# Designing a minibinder against a bacterial DUF6883 domain-containing protein

Target sequence: MKIPNANKAVIDSEKLHNYILSPVHPVGRFKAAFFKKLGYSTNNWKVLEQDLRNQILSQNVNEVKLTRYGRKFIIKGFLRGPPKKTVQIVTVWAIIKGENIPRFITAYPGE

Starting binder sequence: MPKKIRKILKKILKILKKALKKVQKKTQKKFQKLADVEFEIVKLGPPDEKLQKKAEKLGVEISYKKSQAGILKKLIKIVEKLLA

Computed backbone of the complex, before any changes:
């Protein structure tokens, strides 16, 4: 099963630039080091957005959990970064109660 | 290398690999817990100080476990070199 409305997913640019890829964010910096090894930084955050859309959202959902806030979707897949380095990644998406569009929540290393 | 010492090194290698796997599994659990907090932060909208502090604590714990894994990987390489 693929995530509903994958082609309409929202990936907040500030979350990618200011959190996921930020080397100075108090929490995100631990993820930013991982993504830097794949070739993603604040300088090319748009490439990460495109790769999440093209490589991750096209994959099957591994887990769906109903929460009090809506549906949480977990997609575990392989992401190929700009230097053609491929790693396993876990991404988390939400369809908030009352909405029908997936929103990017976070990503972290697989395994 | 004496046969007895080779057997001891192989046993140590097995213990180190098992410890590394355990640390990596705990690291994954910490990342999963952090993702749950990140999901709650999005729903609440404005900054929630308790959720942000929880996320920071999980980040520090992840950093510590990654350091533990790094040390174990180095020890495994040393033992593998001795056995080569």
């Amino acid at each position: 099963m693929k995530i509903p409305n994958a082609n309409k997913a929202v990936i907040d640019s500030e979350k990618l630039h200011n959190y996921i890829l930020s080397p100075v964010h108090p929490v995100g910096r631990f993820k930013a080091a991982f993504f830097k090894k794949l070739g993603y930084s604040t300088n090319n955050w748009k490439v990460l957005e495109q790769d999440l859309r093209n490589q991750i959202l096209s994959q099957n959902v591994n887990e769906v959990k109903l929460t009090r806030y809506g549906r949480k979707f977990i997609i575990k897949g392989f992401l190929r970064g700009p230097p053609k380095k491929t790693v396993q990644i876990v991404t988390v998406w939400a369809i908030i109660k009352g909405e029908n569009i997936p929103r990017f929540i976070t990503a972290y290393p697989g395994e | 290398m004496p046969k007895k010492i080779r057997k001891i090194l192989k046993k140590i290698l097995k213990i180190l690999k098992k410890a590394l796997k355990k640390v990596q599994k705990k690291t994954q659990k910490k990342f999963q817990k952090l993702a749950d907090v990140e999901f709650e932060i999005v729903k609440l909208g404005p900054p929630d100080e308790k959720l942000q502090k929880k996320a920071e604590k999980l980040g520090v714990e992840i950093s510590y476990k990654k350091s533990q894994a790094g040390i174990l990987k180095k020890l495994i390489k040393i033992v593998e070199k001795l056995l080569a």

Every structure here, and every gain, loss or tie, is computed rather than measured.

## The binder's first helix, positions 35 to 43

What does A35P/E38D/K43L do to the starting design? It is predicted to be very harmful, and the model cannot place the mutant reliably. Originally, A35 touches target Y108, K43 touches target Y69, and E38 hydrogen-bonds to target Y19 and T106 while forming a salt bridge with K31. Proline can disrupt a helix and aspartate shortens the acid's reach, but neither can be singled out.

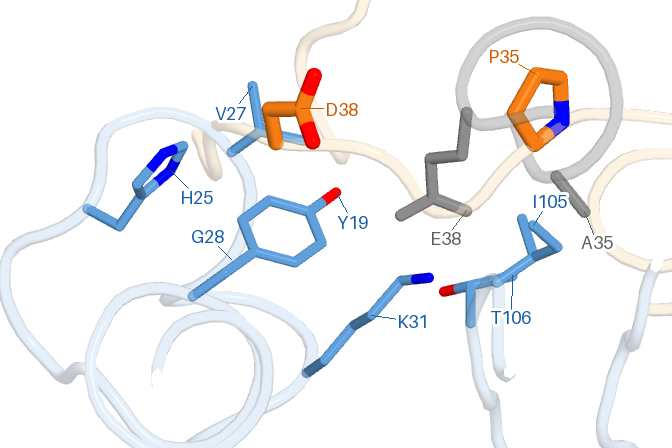
E38D and A35P laid onto the earlier pose near target Y19, K31 and T106, with old side chains gray, new ones orange and target residues blue. The close-ups each come from a single predicted structure, whose polar contacts are dashed; a bond that most other predictions lack is treated as absent in the text.

How does E38H/F39Y fare? It scores far below the starting design, again without a dependable pose. Histidine removes the negative charge facing target K31, while tyrosine adds a hydroxyl where F39 lies against target T67, K72, A94 and I105. Either could be responsible.

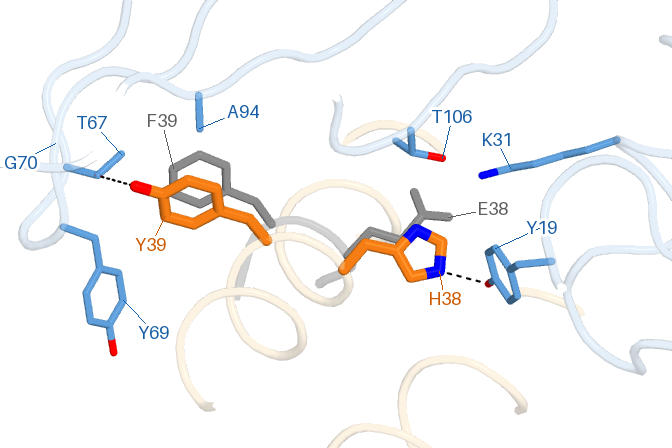
F39Y and E38H, with target Y19, K31, T67, A94 and T106.

What about K43I alone? It is expected to hurt greatly. The original lysine rests on target Y69, but the mutant's placement is too uncertain for contacts to explain the drop.

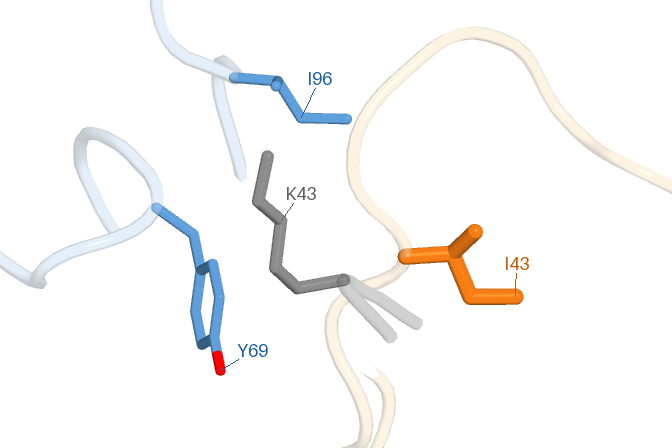
K43I, with target Y69 and I96.

What follows from F39L? The modelled interface improves, making this mutant the incumbent, the best design so far. Of the aromatic ring's target partners, leucine keeps only I105. Elsewhere, binder A35 loses contact with target Y108, while binder E40 gains a salt bridge to target R68 and packs against Y69. The smaller side chain may let the helix settle differently.

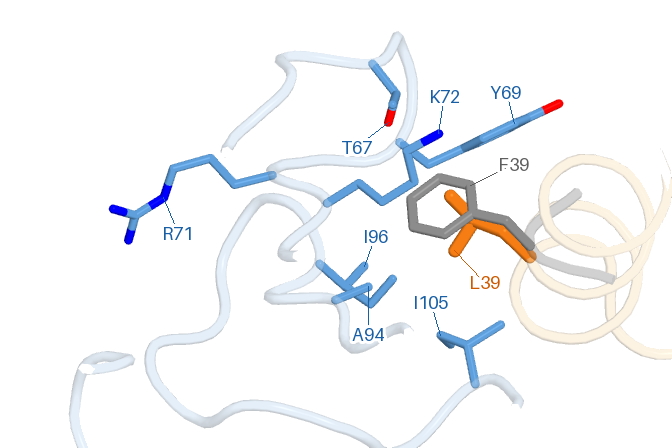
F39L, with target T67, K72, A94 and I105.

With L39 in place, what does V42D/K43I do? It is predicted to be helpful, and both mutations are kept. Position 42 trades nonpolar contact with target I105 for a salt bridge to target K15. I43 touches target Y69 and I96, as the incumbent's lysine does. The new charge pair is a plausible cause, though it is not isolated, and the contrast with K43I alone suggests that this mutation depends on its neighbors.

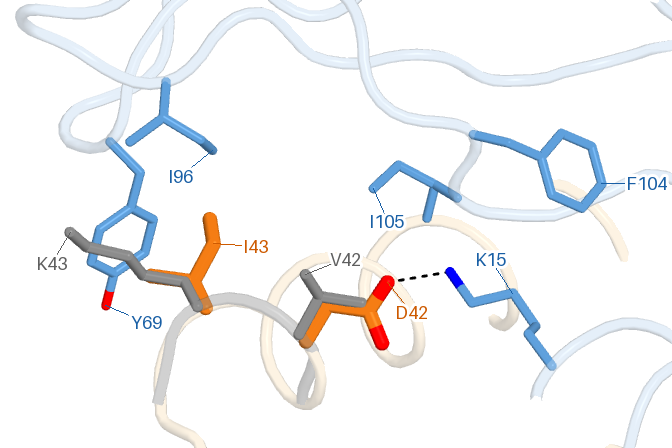
K43I and V42D, with target K15, Y69, I96 and I105.

## The second helix and its neighbors in the first

How does A55V/K66F, in the second helix, compare? It scores level with the incumbent and is not kept. V55 touches target V27 just as alanine does. F66 and binder F31 and I62 move against target F30, but binder S63 leaves it, and binder E56 leaves target P26 and V27. These gains and losses may cancel.

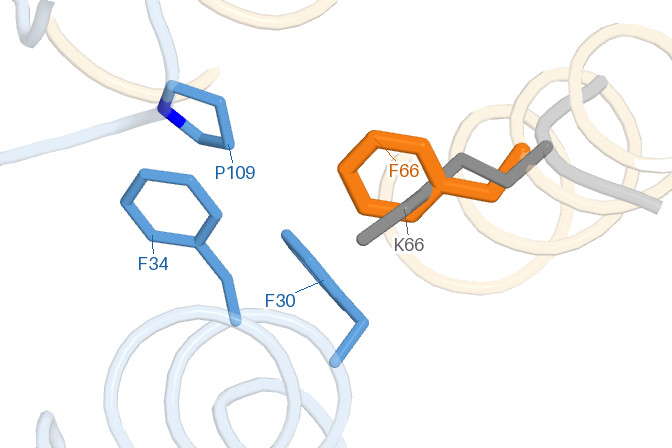
K66F, with target F30, F34 and P109.

Does L39M change anything? It is predicted to be harmless but no help, so leucine stays. The longer, flexible methionine reaches target K72 and A94 as well as I105. As with phenylalanine, touching more of this patch brings no computed advantage.

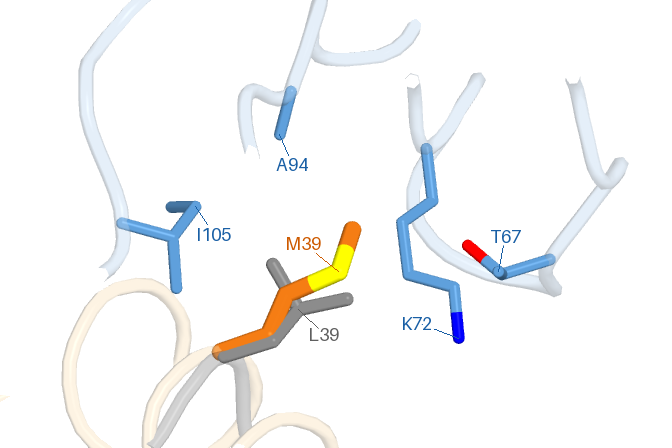
L39M, with target K72, A94 and I105.

What is the effect of F31D/G59A/K66R, which spans both helices? It is expected to enhance affinity and becomes the incumbent. D31 retains target Y108 but releases P109, which R66 now touches. G59 only grazes target F30, whereas A59 packs on both V27 and F30, and binder V60 also meets F30. Binder Q28 loses a hydrogen bond to the target P109 backbone. Alanine may fill a small gap and steady the helix, but the three mutations share the credit.

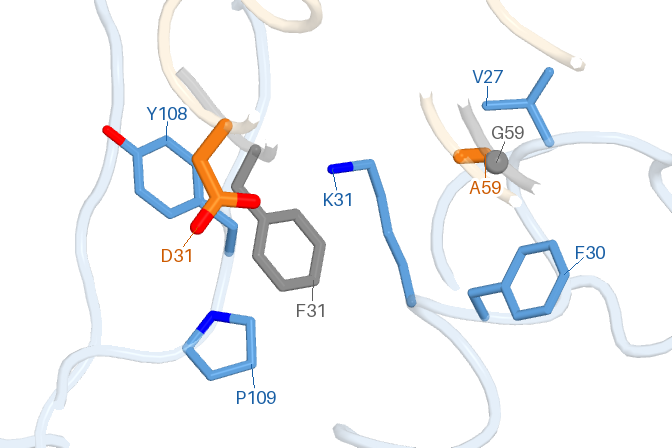
F31D and G59A, with target V27, F30, Y108 and P109.

Where does E38D/A59L rank? It scores far below the incumbent. D38 still hydrogen-bonds to target Y19 and T106, but the salt bridge to target K31 is gone, probably because aspartate is one carbon shorter. L59 keeps alanine's partners, yet binder V60 leaves target F30, perhaps pushed away by the added bulk. A new contact between binder A35 and target V92 does not compensate.

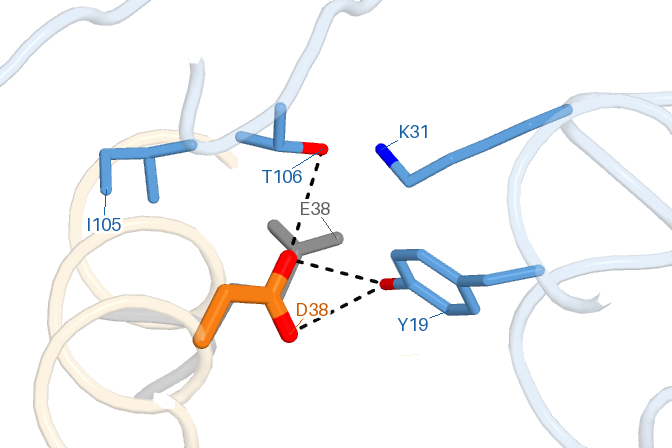
E38D, with target Y19, K31 and T106.

And D31F/E38A/D42R? The modelled interface deteriorates sharply. F31 spreads over target F30, Y108 and P109, and binder Q28 regains its hydrogen bond, but binder V60 and S63 leave F30. A38 gives up the links to target Y19, T106 and K31. R42 abandons target K15, touching I105 and placing its positive charge near target R103. Losing the two acids' polar contacts plausibly outweighs the new packing.

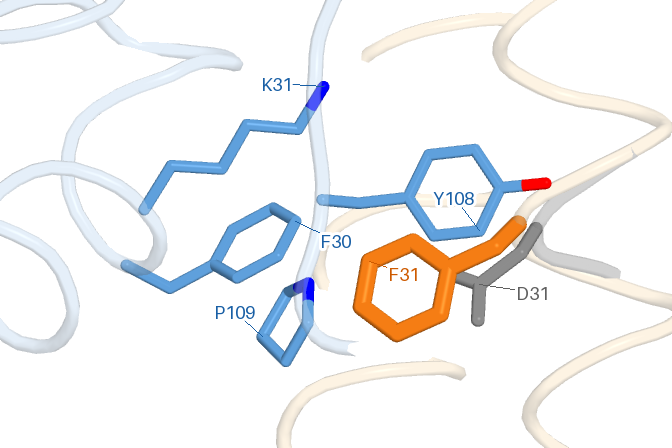
D31F, with target F30, Y108 and P109.

Does E56L alter the picture? The predicted effect is neutral, and E56 stays. Leucine touches target V27 but no longer P26, while binder L34 and A59 slip away from V27. A more hydrophobic side chain here seems to rearrange the packing without improving it.

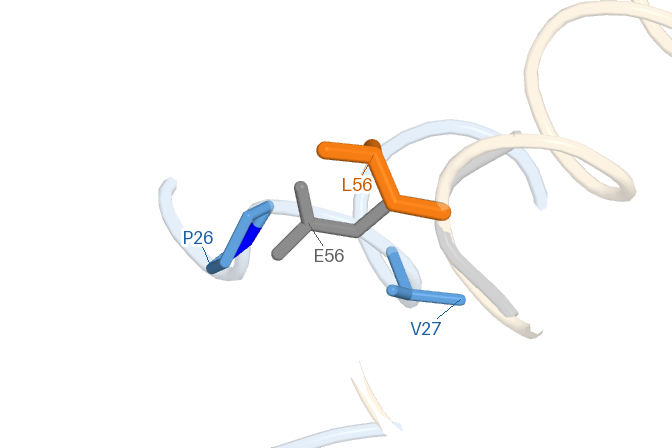
E56L, with target P26 and V27.

## Around the target's V27, Y69 and C-terminal end

What happens with L34I/E40D/E56D? It is expected to reduce affinity and is set aside. I34 and D56 only brush the target's P26–V27 patch, and binder A55 loses V27 too. D40 exchanges the salt bridge to target R68 and packing on Y69 for a hydrogen bond to Y69. Shorter reach at several sites may add up.

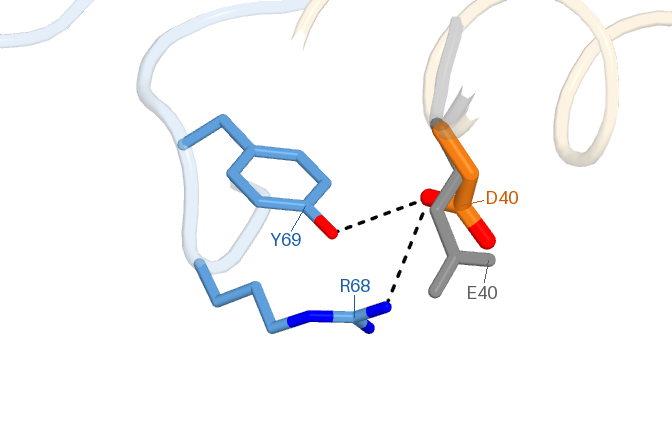
E40D, with target R68 and Y69.

What comes of A35V/V60I? The mutant roughly ties with the incumbent, which stays. V35 packs against target V92, T106 and Y108, which alanine merely skims, and I60 keeps target F30. Binder L39 gains target Y69 as binder L34 loses target V27. There appears to be room for the extra carbons, but no net reward.

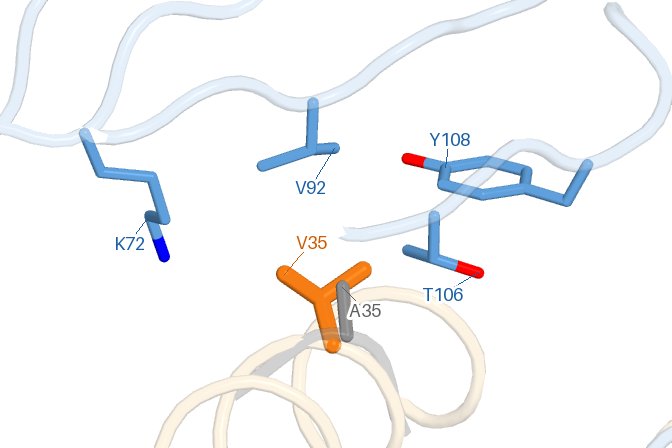
A35V, with target V92, T106 and Y108.

How is L34V/E40R judged? It is predicted to be harmless, without displacing the incumbent. V34 and binder A55 draw back from target V27. R40 loses the salt bridge to target R68 but still lies on Y69, while binder L39 gains target Y69 and D42 gains target I105. The R68 bridge thus looks dispensable here, and its loss alone may not explain the preceding E40D mutant.

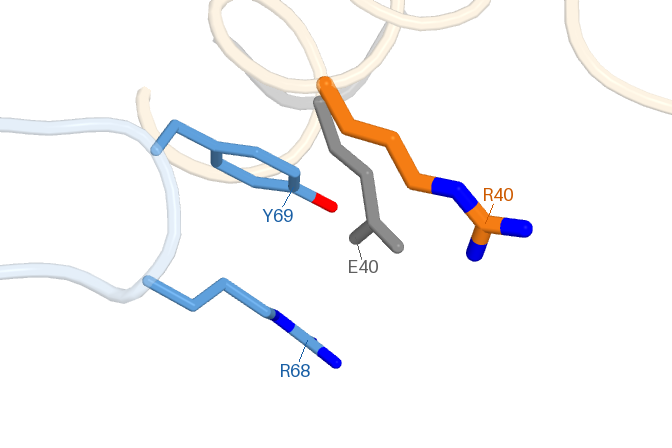
E40R, with target R68 and Y69.

Does Q52L, in the second helix, matter? The modelled interface is about as good as before, and Q52 stays. Both side chains hardly reach target V27, so leucine has little to bury. Binder L34 and E56 lose V27 at no evident cost.

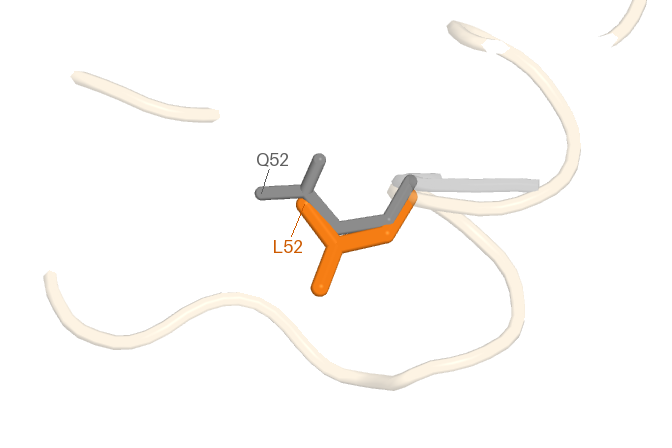
Q52L, with no target residue close enough to be drawn.

What about Q24N, in the first helix? It is expected neither to help nor to hurt, and is not adopted. The shorter asparagine loses glutamine's contact with target E111, suggesting that this edge contributes little.

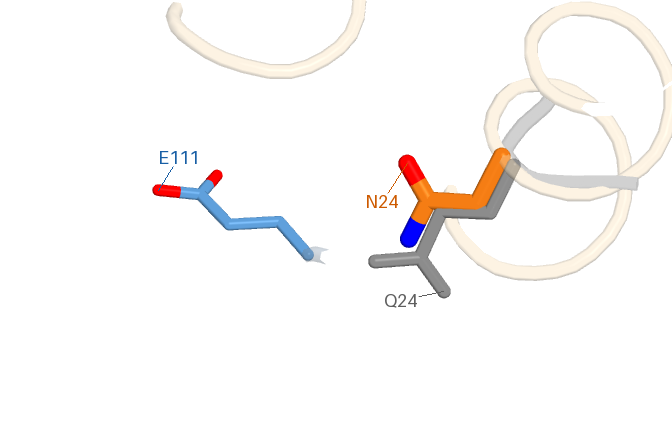
Q24N, with target E111.

How does E38D/E40L/A59D compare? It is predicted to be very harmful. D38 again keeps its hydrogen bonds but misses target K31, and it no longer packs on T106. L40 holds target Y69 without the R68 bridge. D59 sets a charge against nonpolar target V27 and F30, and binder V60 leaves F30. Both E38D and A59D are plausible culprits.

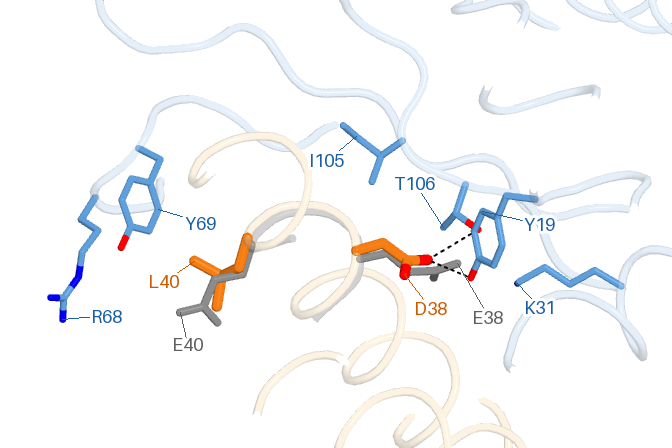
E38D and E40L, with target Y19, K31, R68, Y69 and T106.

## What this target wants from a binder

The best design carries F31D/F39L/V42D/K43I/G59A/K66R. It scores far above the start, and its interface is predicted with confidence.

Final binder sequence: MPKKIRKILKKILKILKKALKKVQKKTQKKDQKLADVELEIDILGPPDEKLQKKAEKLAVEISYKRSQAGILKKLIKIVEKLLA

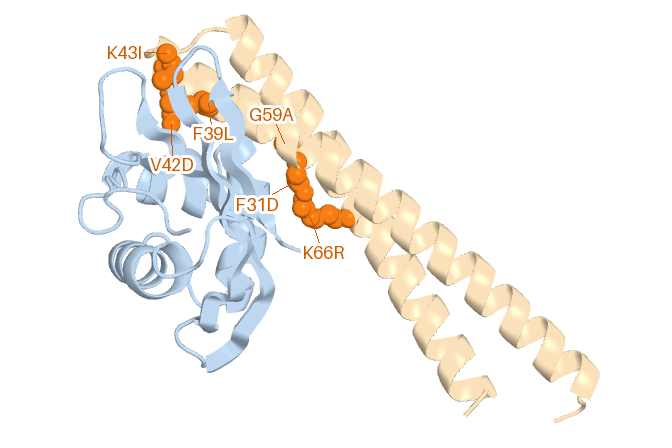
The whole final complex, with the target pale blue, the binder pale orange and side chains that differ from the start as orange spheres.

The predictions favor glutamate at binder position 38, long enough to reach target K31 while hydrogen-bonding to Y19 and T106. Every mutant replacing it scores far lower, although each carries other mutations too. They also favor leucine or methionine over phenylalanine at 39, against target I105. In that setting, aspartate at 42 faces target K15, and isoleucine at 43 rests on Y69 and I96.

On the second helix, they favor a small, nonpolar alanine at 59 against target V27 and F30, with V60 and S63 also on F30. It arrives together with D31 and R66, which touch target Y108 and P109. Positions 24, 52 and 56 each tolerate a substitution, and the E40 salt bridge appears optional.

With the caveat that these come from combined mutations, the predictions argue against proline at 35, shortening or removing the acid at 38, a positive charge at 42, and bulk or charge at 59. Extra hydrophobic contact does not by itself raise predicted affinity.